Changing a nanobody's interface with a DUF4325 protein

The target is a DUF4325 domain-containing protein from Bacteroidota, and the sequence used here may be a single domain of it. The binding site spans helices and nearby loops, where hydrophobic side chains lie among charged and polar ones.

Target sequence: MSVINITDITHSKRAISAADGEVLFDKIKSHIDKKEKVVLDFSGIELTITAFLNSSIGKLYSLYSSDEIKEHLDIKNLPNEEISLLKLVIDRAKQRFTKEYPSDLDSIDIVNED

Starting nanobody: QVQLQESGGGLVQAGGSLRLSCVASGRTVSELINVWFRQAPGKERKFVAAIQGERTSYAESVKGRFTISRDNAKNTVHLQMNSLKPEDTAVYYCHSSGFFDSPDYWGKGTQVTVSS

Predicted starting complex, target first:
Amino acid sequence: MSVINITDITHSKRAISAADGEVLFDKIKSHIDKKEKVVLDFSGIELTITAFLNSSIGKLYSLYSSDEIKEHLDIKNLPNEEISLLKLVIDRAKQRFTKEYPSDLDSIDIVNED
Amino acid sequence: QVQLQESGGGLVQAGGSLRLSCVASGRTVSELINVWFRQAPGKERKFVAAIQGERTSYAESVKGRFTISRDNAKNTVHLQMNSLKPEDTAVYYCHSSGFFDSPDYWGKGTQVTVSS
């Protein structure tokens, strides 16, 4: 199990660029391809926006099933307000790539409370 | 190319209401994730509310007081802000994002000032 500190990618308290999101996407992809669990640690991030979340996490749904992502990807220390934004990003990605719909409005595939 | 223009900011007393508008050009707002952020003086921008399709999401600090909505005919996103508090004082930014291969767009911001 590997941990990715988001601040190591962004070099900032802000996770706002699609380019940084793509760097994170490539690292996550490398772990999933090896069947390795990876944890994204948002400690030190004070702002994230859809550009970053789409390019890093939303994009995963173009390559992997929801089950594969859930099995290999966990997220820690994302502020509650940003969890709401991530839910929208994931729901949109699922609708676009997998034709899946949330069974419940509050369901999240990969966000962990711990 | 998307252009976003906010309006509706101003000075209001605590307990009052304002309605912000964000008019988009270049792309249809129903195709985007539309988000309101706000930035108080000396602080980082913070998420306020988002709308995608029929789904909405709100920051806990504004739930029950703010309502985000979309008018597809006018290609406009609104933020109805009720029961305003001095803590709501900030520049409010409209933001739009498409899917992962689309650029994101920001408006110039509109000032909201809530006096006690």

All structures and binding outcomes here are computed, not measured. Residues are numbered sequentially along each chain, without an antibody numbering scheme.

At the start, the nanobody's framework residues F37, F47 and W106 cover target L47, I49, E81 and L85, and framework E44 forms a salt bridge with target R14. The three binding loops, CDR1, CDR2 and CDR3, supply the other contacts. Each step changes the nanobody and compares the result with the reference, the best design so far.

Step 1 combines Y58F/A59V in CDR2 with G98T/F99Y in CDR3, and predicted binding is much weaker. In the reference, F99 lies against target R92, R96 and F97, and A59 against target E81. An added hydroxyl or branched side chain may fit poorly, but the variant has no reliable pose to show which change matters. The reference stays.

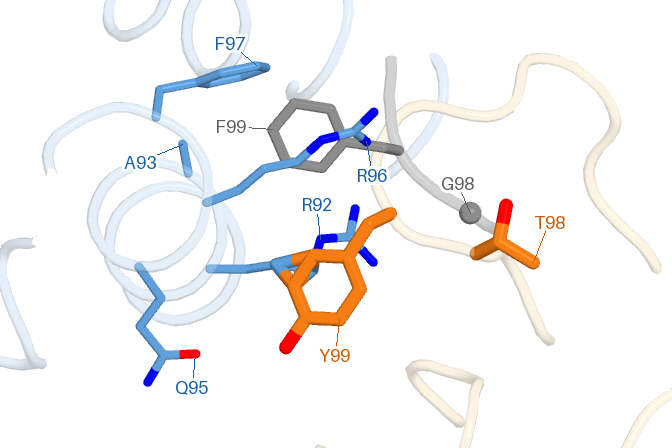
F99Y and G98T near target R92, R96 and F97, with old side chains in gray, new ones in orange and target residues in blue. Here and below, any dashes link polar atoms that lie close in one sampled model; a bond that most other predictions lack is treated as absent in the text.

Step 2 tries Y58H/S97Y, which is predicted to bind much more weakly. In CDR3, the small S97 hydrogen bonds to target T50 and N54. Tyrosine also has a hydroxyl, but holds it much farther from the backbone, so it probably cannot keep those bonds. The variant's placement is uncertain, and both changes are dropped.

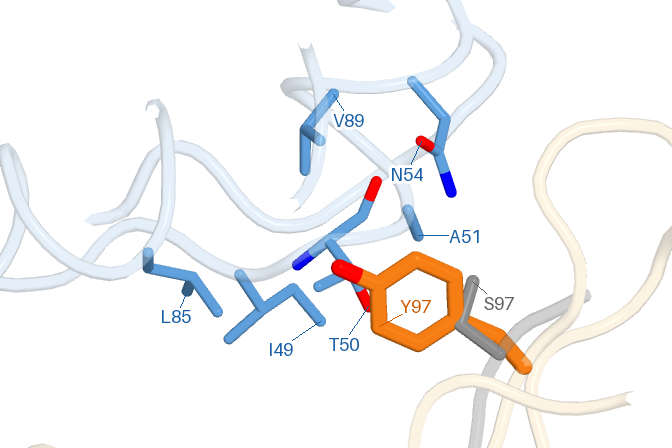
S97Y laid onto the reference pose, near target T50, A51 and N54.

Step 3 makes I33Y/S57R, and predicted affinity is far lower. I33 in CDR1 rests on target T50, while S57 in CDR2 sits against target S84 and L88. Both replacements are larger, so crowding is plausible, though there is no dependable model of the new contacts. Neither is kept.

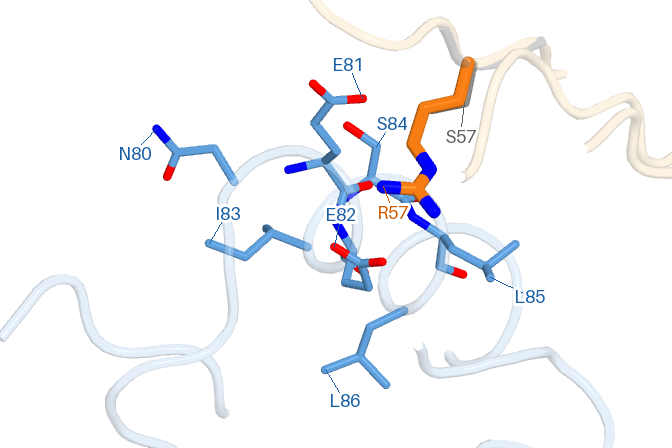
S57R laid onto the reference pose, near target E81, S84 and L85.

Step 4 introduces R55F/F100S, with weaker predicted binding. The pair removes the charge that lets R55 in CDR2 form a salt bridge with target D91, along with the CDR3 ring that meets target N54, K59 and F97. The new pose is unresolved and the two effects cannot be separated. The reference is unchanged.

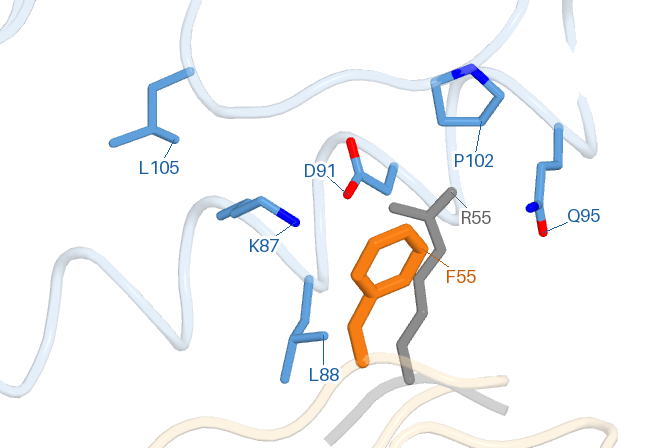
R55F beside target L88, D91 and Q95.

Step 5 tests I33L/G98L, and the design is predicted to bind more weakly. The first change reshapes the side chain touching target T50. The second adds bulk where a flexible glycine only grazes target N54. Either might disturb the fit, but the variant cannot be placed reliably, and it is set aside.

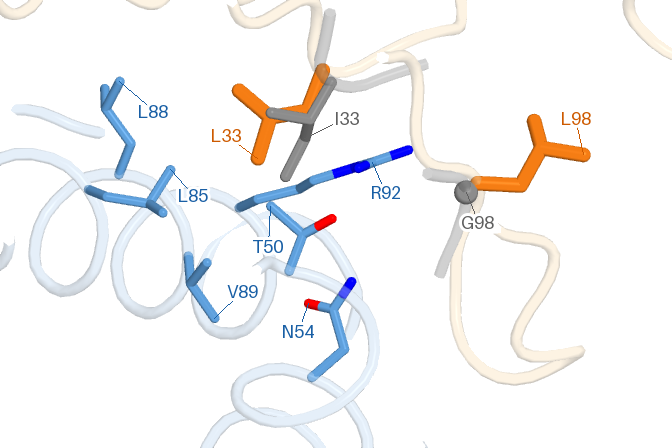
I33L and G98L with target T50, N54, V89 and R92.

Step 6 brings together Q52N/S57T/G98S/P103V, and predicted affinity is lower. In the reference, Q52 in CDR2 leans on target R92, while P103 in CDR3 has no lasting contact. Replacing both a glycine and a proline could alter the shape of CDR3, although the uncertain pose leaves the cause open. None of the four is carried forward.

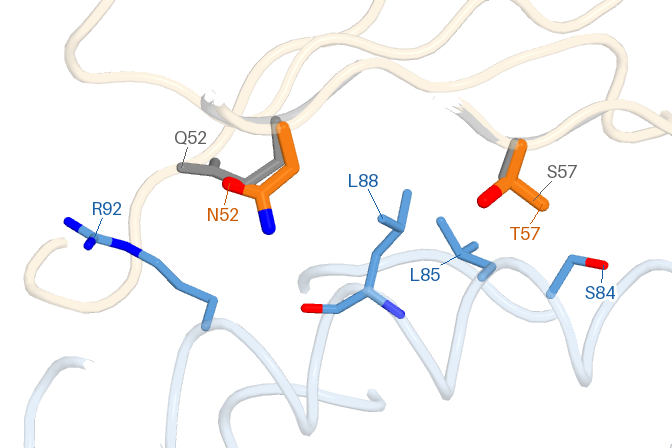
Q52N and S57T laid onto the reference pose, near target S84, L88 and R92.

Step 7 makes R55L/A59K, and predicted binding is much weaker. Leucine cannot keep the salt bridge to target D91. A lysine replacing A59 might seem suited to the neighboring target E81, but opposite charges also need room and the right geometry to pair. No convincing pose emerges, and the reference stands.

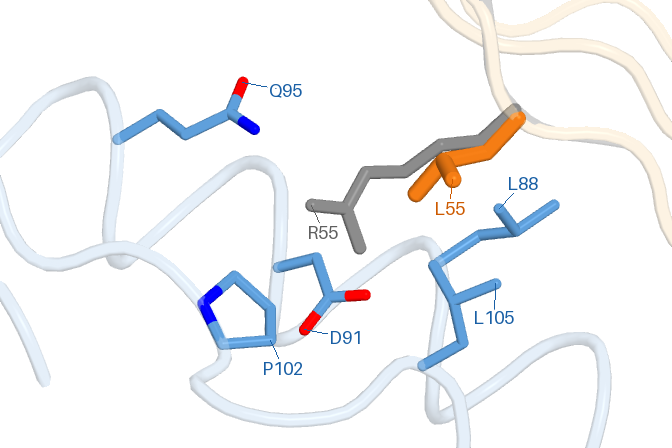
R55L laid onto the reference pose, near target L88, D91 and Q95.

Step 8 tries Y58H/F99W, which is predicted to bind more tightly and becomes the reference. W99 keeps the contacts with target R92, R96 and F97 and also reaches target A93. H58, like the tyrosine before it, only brushes target S84. Elsewhere, binder I33 gains contact with target V89, and binder S57 gains a hydrogen bond to target S84. Tryptophan's broad ring plausibly suits a surface lined by long arginine side chains, although the paired change prevents giving it sole credit.

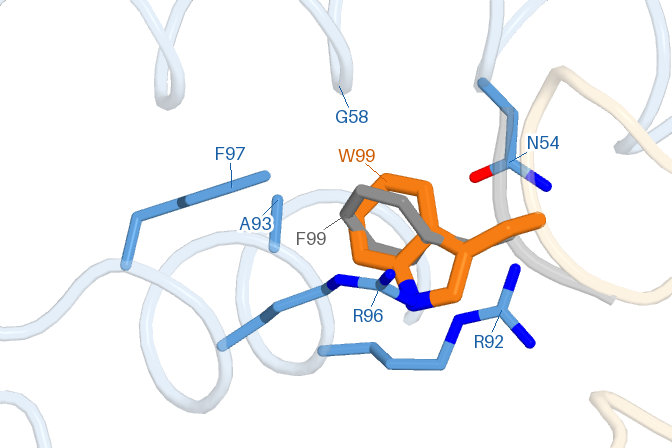
F99W among target R92, A93, R96 and F97.

Step 9 introduces S57D/S97Y, and predicted affinity is much lower. The reference's S57 hydrogen bonds to target S84, and its S97 to target T50. Aspartate brings a negative charge toward target E81 and the nonpolar L88, while tyrosine again replaces a small side chain with a large one. Both are possible causes, but no trustworthy pose confirms either. The changes are discarded.

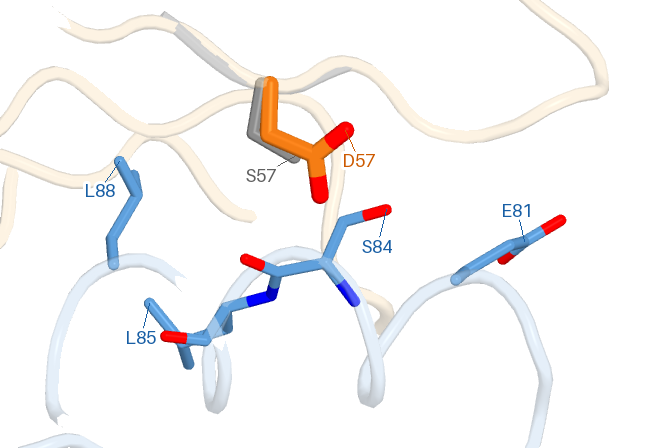
S57D laid onto the reference pose, near target E81, S84 and L88.

Step 10 combines R55N/H58Y/F100E, and predicted binding is about the same. N55 loses the salt bridge to target D91, while E100 gives up the ring's packing against target N54, S55 and K59 for a salt bridge with target R96. Target S84 now hydrogen bonds to the backbone of binder Y58 instead of to binder S57. Gains and losses may cancel, and the reference is retained.

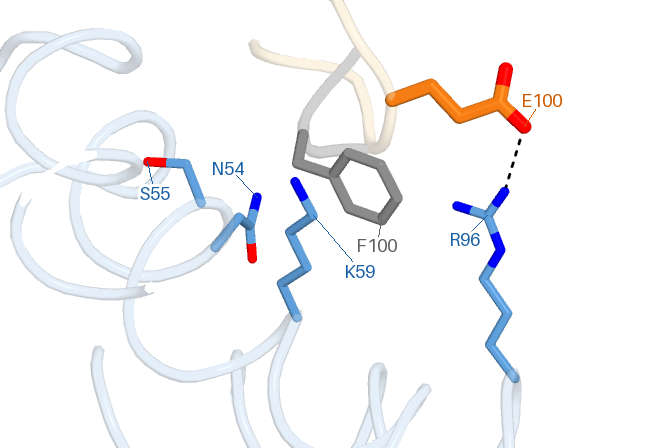
F100E with target N54, S55, K59 and R96.

Step 11 tests S57T/F100E/D104Y, which is predicted to bind far more weakly. The changes affect the serine bonded to target S84, the ring against target N54, and the CDR3 aspartate on target A51. With no reliable structure for the variant, the contacts do not explain the drop. The combination is dropped, though that says little about each change alone.

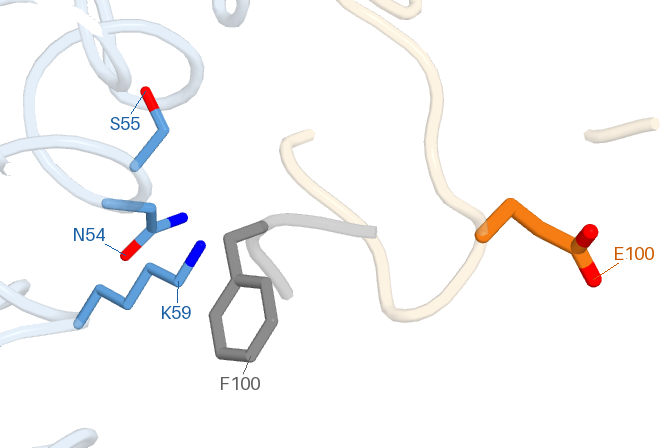
F100E laid onto the reference pose, near target N54, S55 and K59.

Step 12 makes Q52D/R55N/S57T, all in CDR2, and predicted affinity is higher. D52 turns a neutral contact with target R92 into a salt bridge and touches target L88, though glutamine's hydrogen bond to target Q95 is gone. N55 gives up the bridge to target D91, and T57 preserves serine's hydrogen bond to target S84 and its contact with target L88. The new charge pair may outweigh the lost one. All three changes enter the reference.

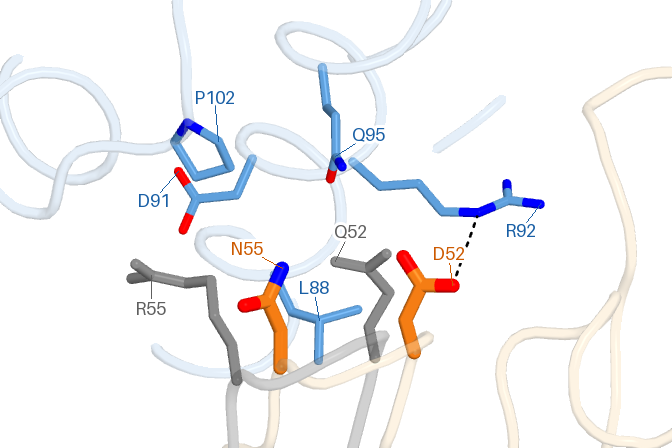
Q52D and R55N beside target L88, D91, R92 and Q95.

Step 13 tries E31Y/T57Q, and predicted binding is weaker. In CDR1, Y31 makes a backbone hydrogen bond to target R92, which the glutamate hardly reaches. Q57 still lies against target S84 and L88 but loses the hydrogen bond to S84. This suggests that a short hydroxyl side chain suits the spot better than a long amide. The reference stays.

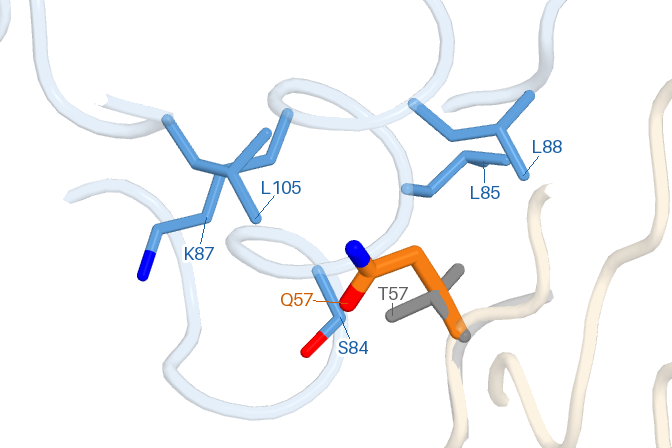
T57Q beside target S84, K87 and L88.

Step 14 introduces D52Y/S97K, and the variant is predicted to bind much more weakly. It removes both the acid paired with target R92 and the hydroxyl bonded to target T50. Lysine also adds length and positive charge near an arginine-rich helix. These are plausible costs, though the new contacts cannot be modelled with confidence. Neither change is kept.

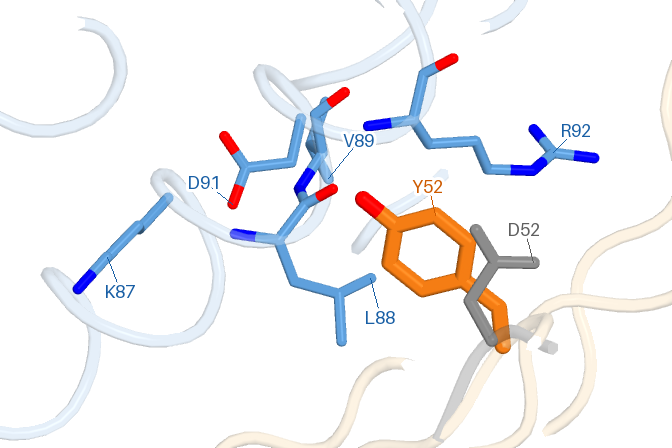
D52Y laid onto the reference pose, near target L88, D91 and R92.

Step 15 combines T57S/H95L/D104E, leaving predicted affinity essentially unchanged. S57 hydrogen bonds to both the side chain and backbone of target S84. E104 adds hydrogen bonds to target T50 and the backbone of target A51, while L95 in CDR3 loses most of histidine's contact with target I49. The lost packing may offset the gains, and exposed hydrogen bonds often add little because they replace bonds to water. The reference is retained.

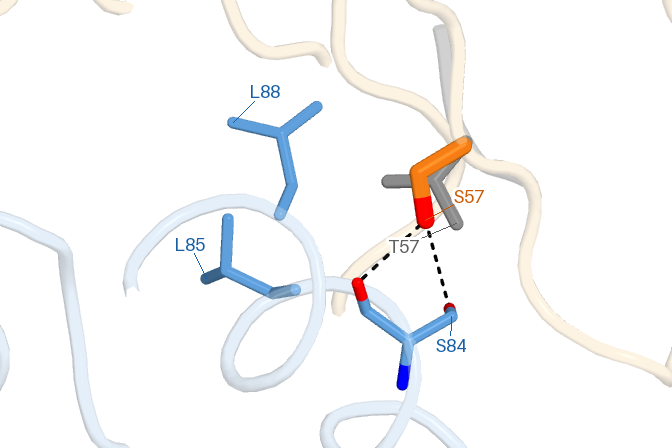
T57S beside target S84, L85 and L88.

Step 16 tests F100E/D104Y, and predicted binding is stronger. E100 again trades the ring's contacts for a salt bridge with target R96, while Y104 keeps the contact with target A51 and extends onto the hydrophobic target I49. In the framework, K46 and F47 gain contact with target E81, and the F47 backbone bonds to target E82. Both changes join the reference. This design differs from the step 11 variant only by Q52D/R55N, which suggests that the value of these changes depends on what CDR2 carries.

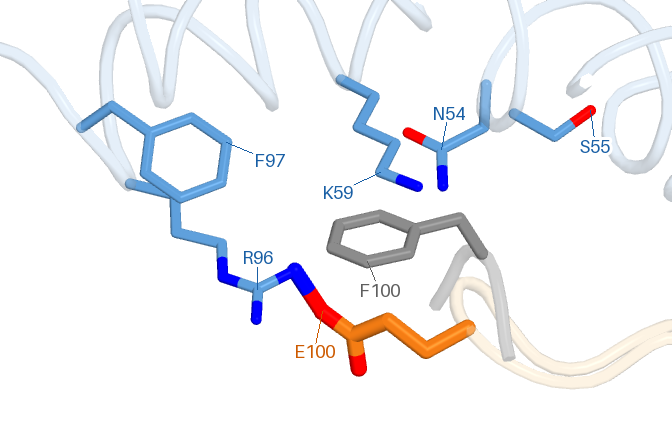
F100E with target N54, K59, R96 and F97.

Step 17 makes T28S/H58Y/G98E/P103D, which is predicted to bind more tightly and becomes the reference. Binder position 28 in CDR1 and positions 98 and 103 in CDR3 have no steady target contact before or after, and position 58 keeps its backbone hydrogen bond to target S84. The contacts do not explain the gain. The added acids might favor a useful loop shape or attract the target's arginines from a distance.

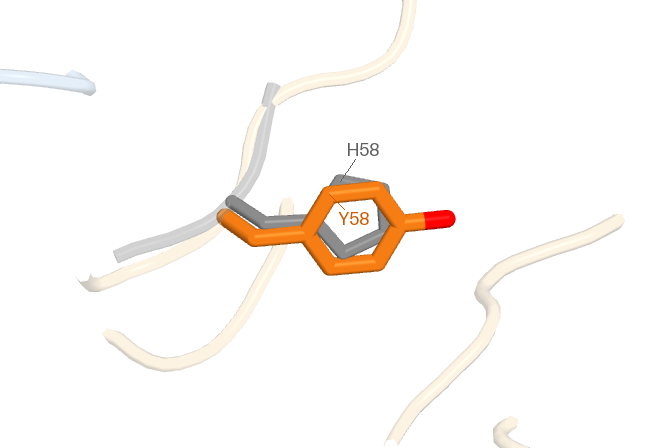
H58Y, with no target residue close enough to be drawn.

The design from step 17 is the best overall. It carries T28S/Q52D/R55N/S57T/G98E/F99W/F100E/P103D/D104Y, with position 58 back at its original tyrosine. It is predicted to bind much more tightly than the starting nanobody, and its interface is modelled with confidence.

Final nanobody: QVQLQESGGGLVQAGGSLRLSCVASGRSVSELINVWFRQAPGKERKFVAAIDGENTTYAESVKGRFTISRDNAKNTVHLQMNSLKPEDTAVYYCHSSEWEDSDYYWGKGTQVTVSS

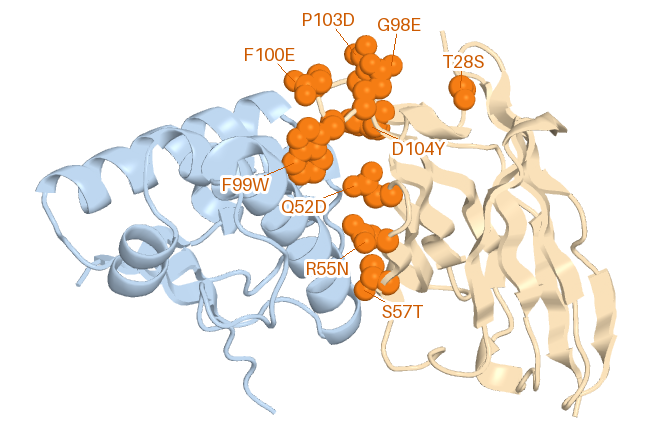
The whole final complex, with the target in pale blue, the nanobody in pale orange and side chains that differ from the start as orange spheres.

Against this target, the predictions favor aromatic cover for the hydrophobic patches and acidic partners for the arginines. Binder F37, H95, Y104 and W106 gather around target I49, binder F47 covers target L85, and the large ring of binder W99 lies against target N54, V89, R92 and A93. Binder E44, D52 and E100 pair with target R14, R92 and R96, respectively, whereas the original salt bridge to target D91 appears dispensable. The framework contacts come from the starting design and are not tested by any change.

The predictions also favor small hydroxyl side chains at two binder positions: serine or threonine at 57, beside target S84 and L88, and serine at 97, bonded to target T50. They argue against long or charged residues at 57, tyrosine or lysine at 97, and the replacements tried for binder I33 and A59, all of which appear only in designs with weaker predicted binding. Because every step makes several changes, these preferences are inferences, best judged together with the rest of the interface.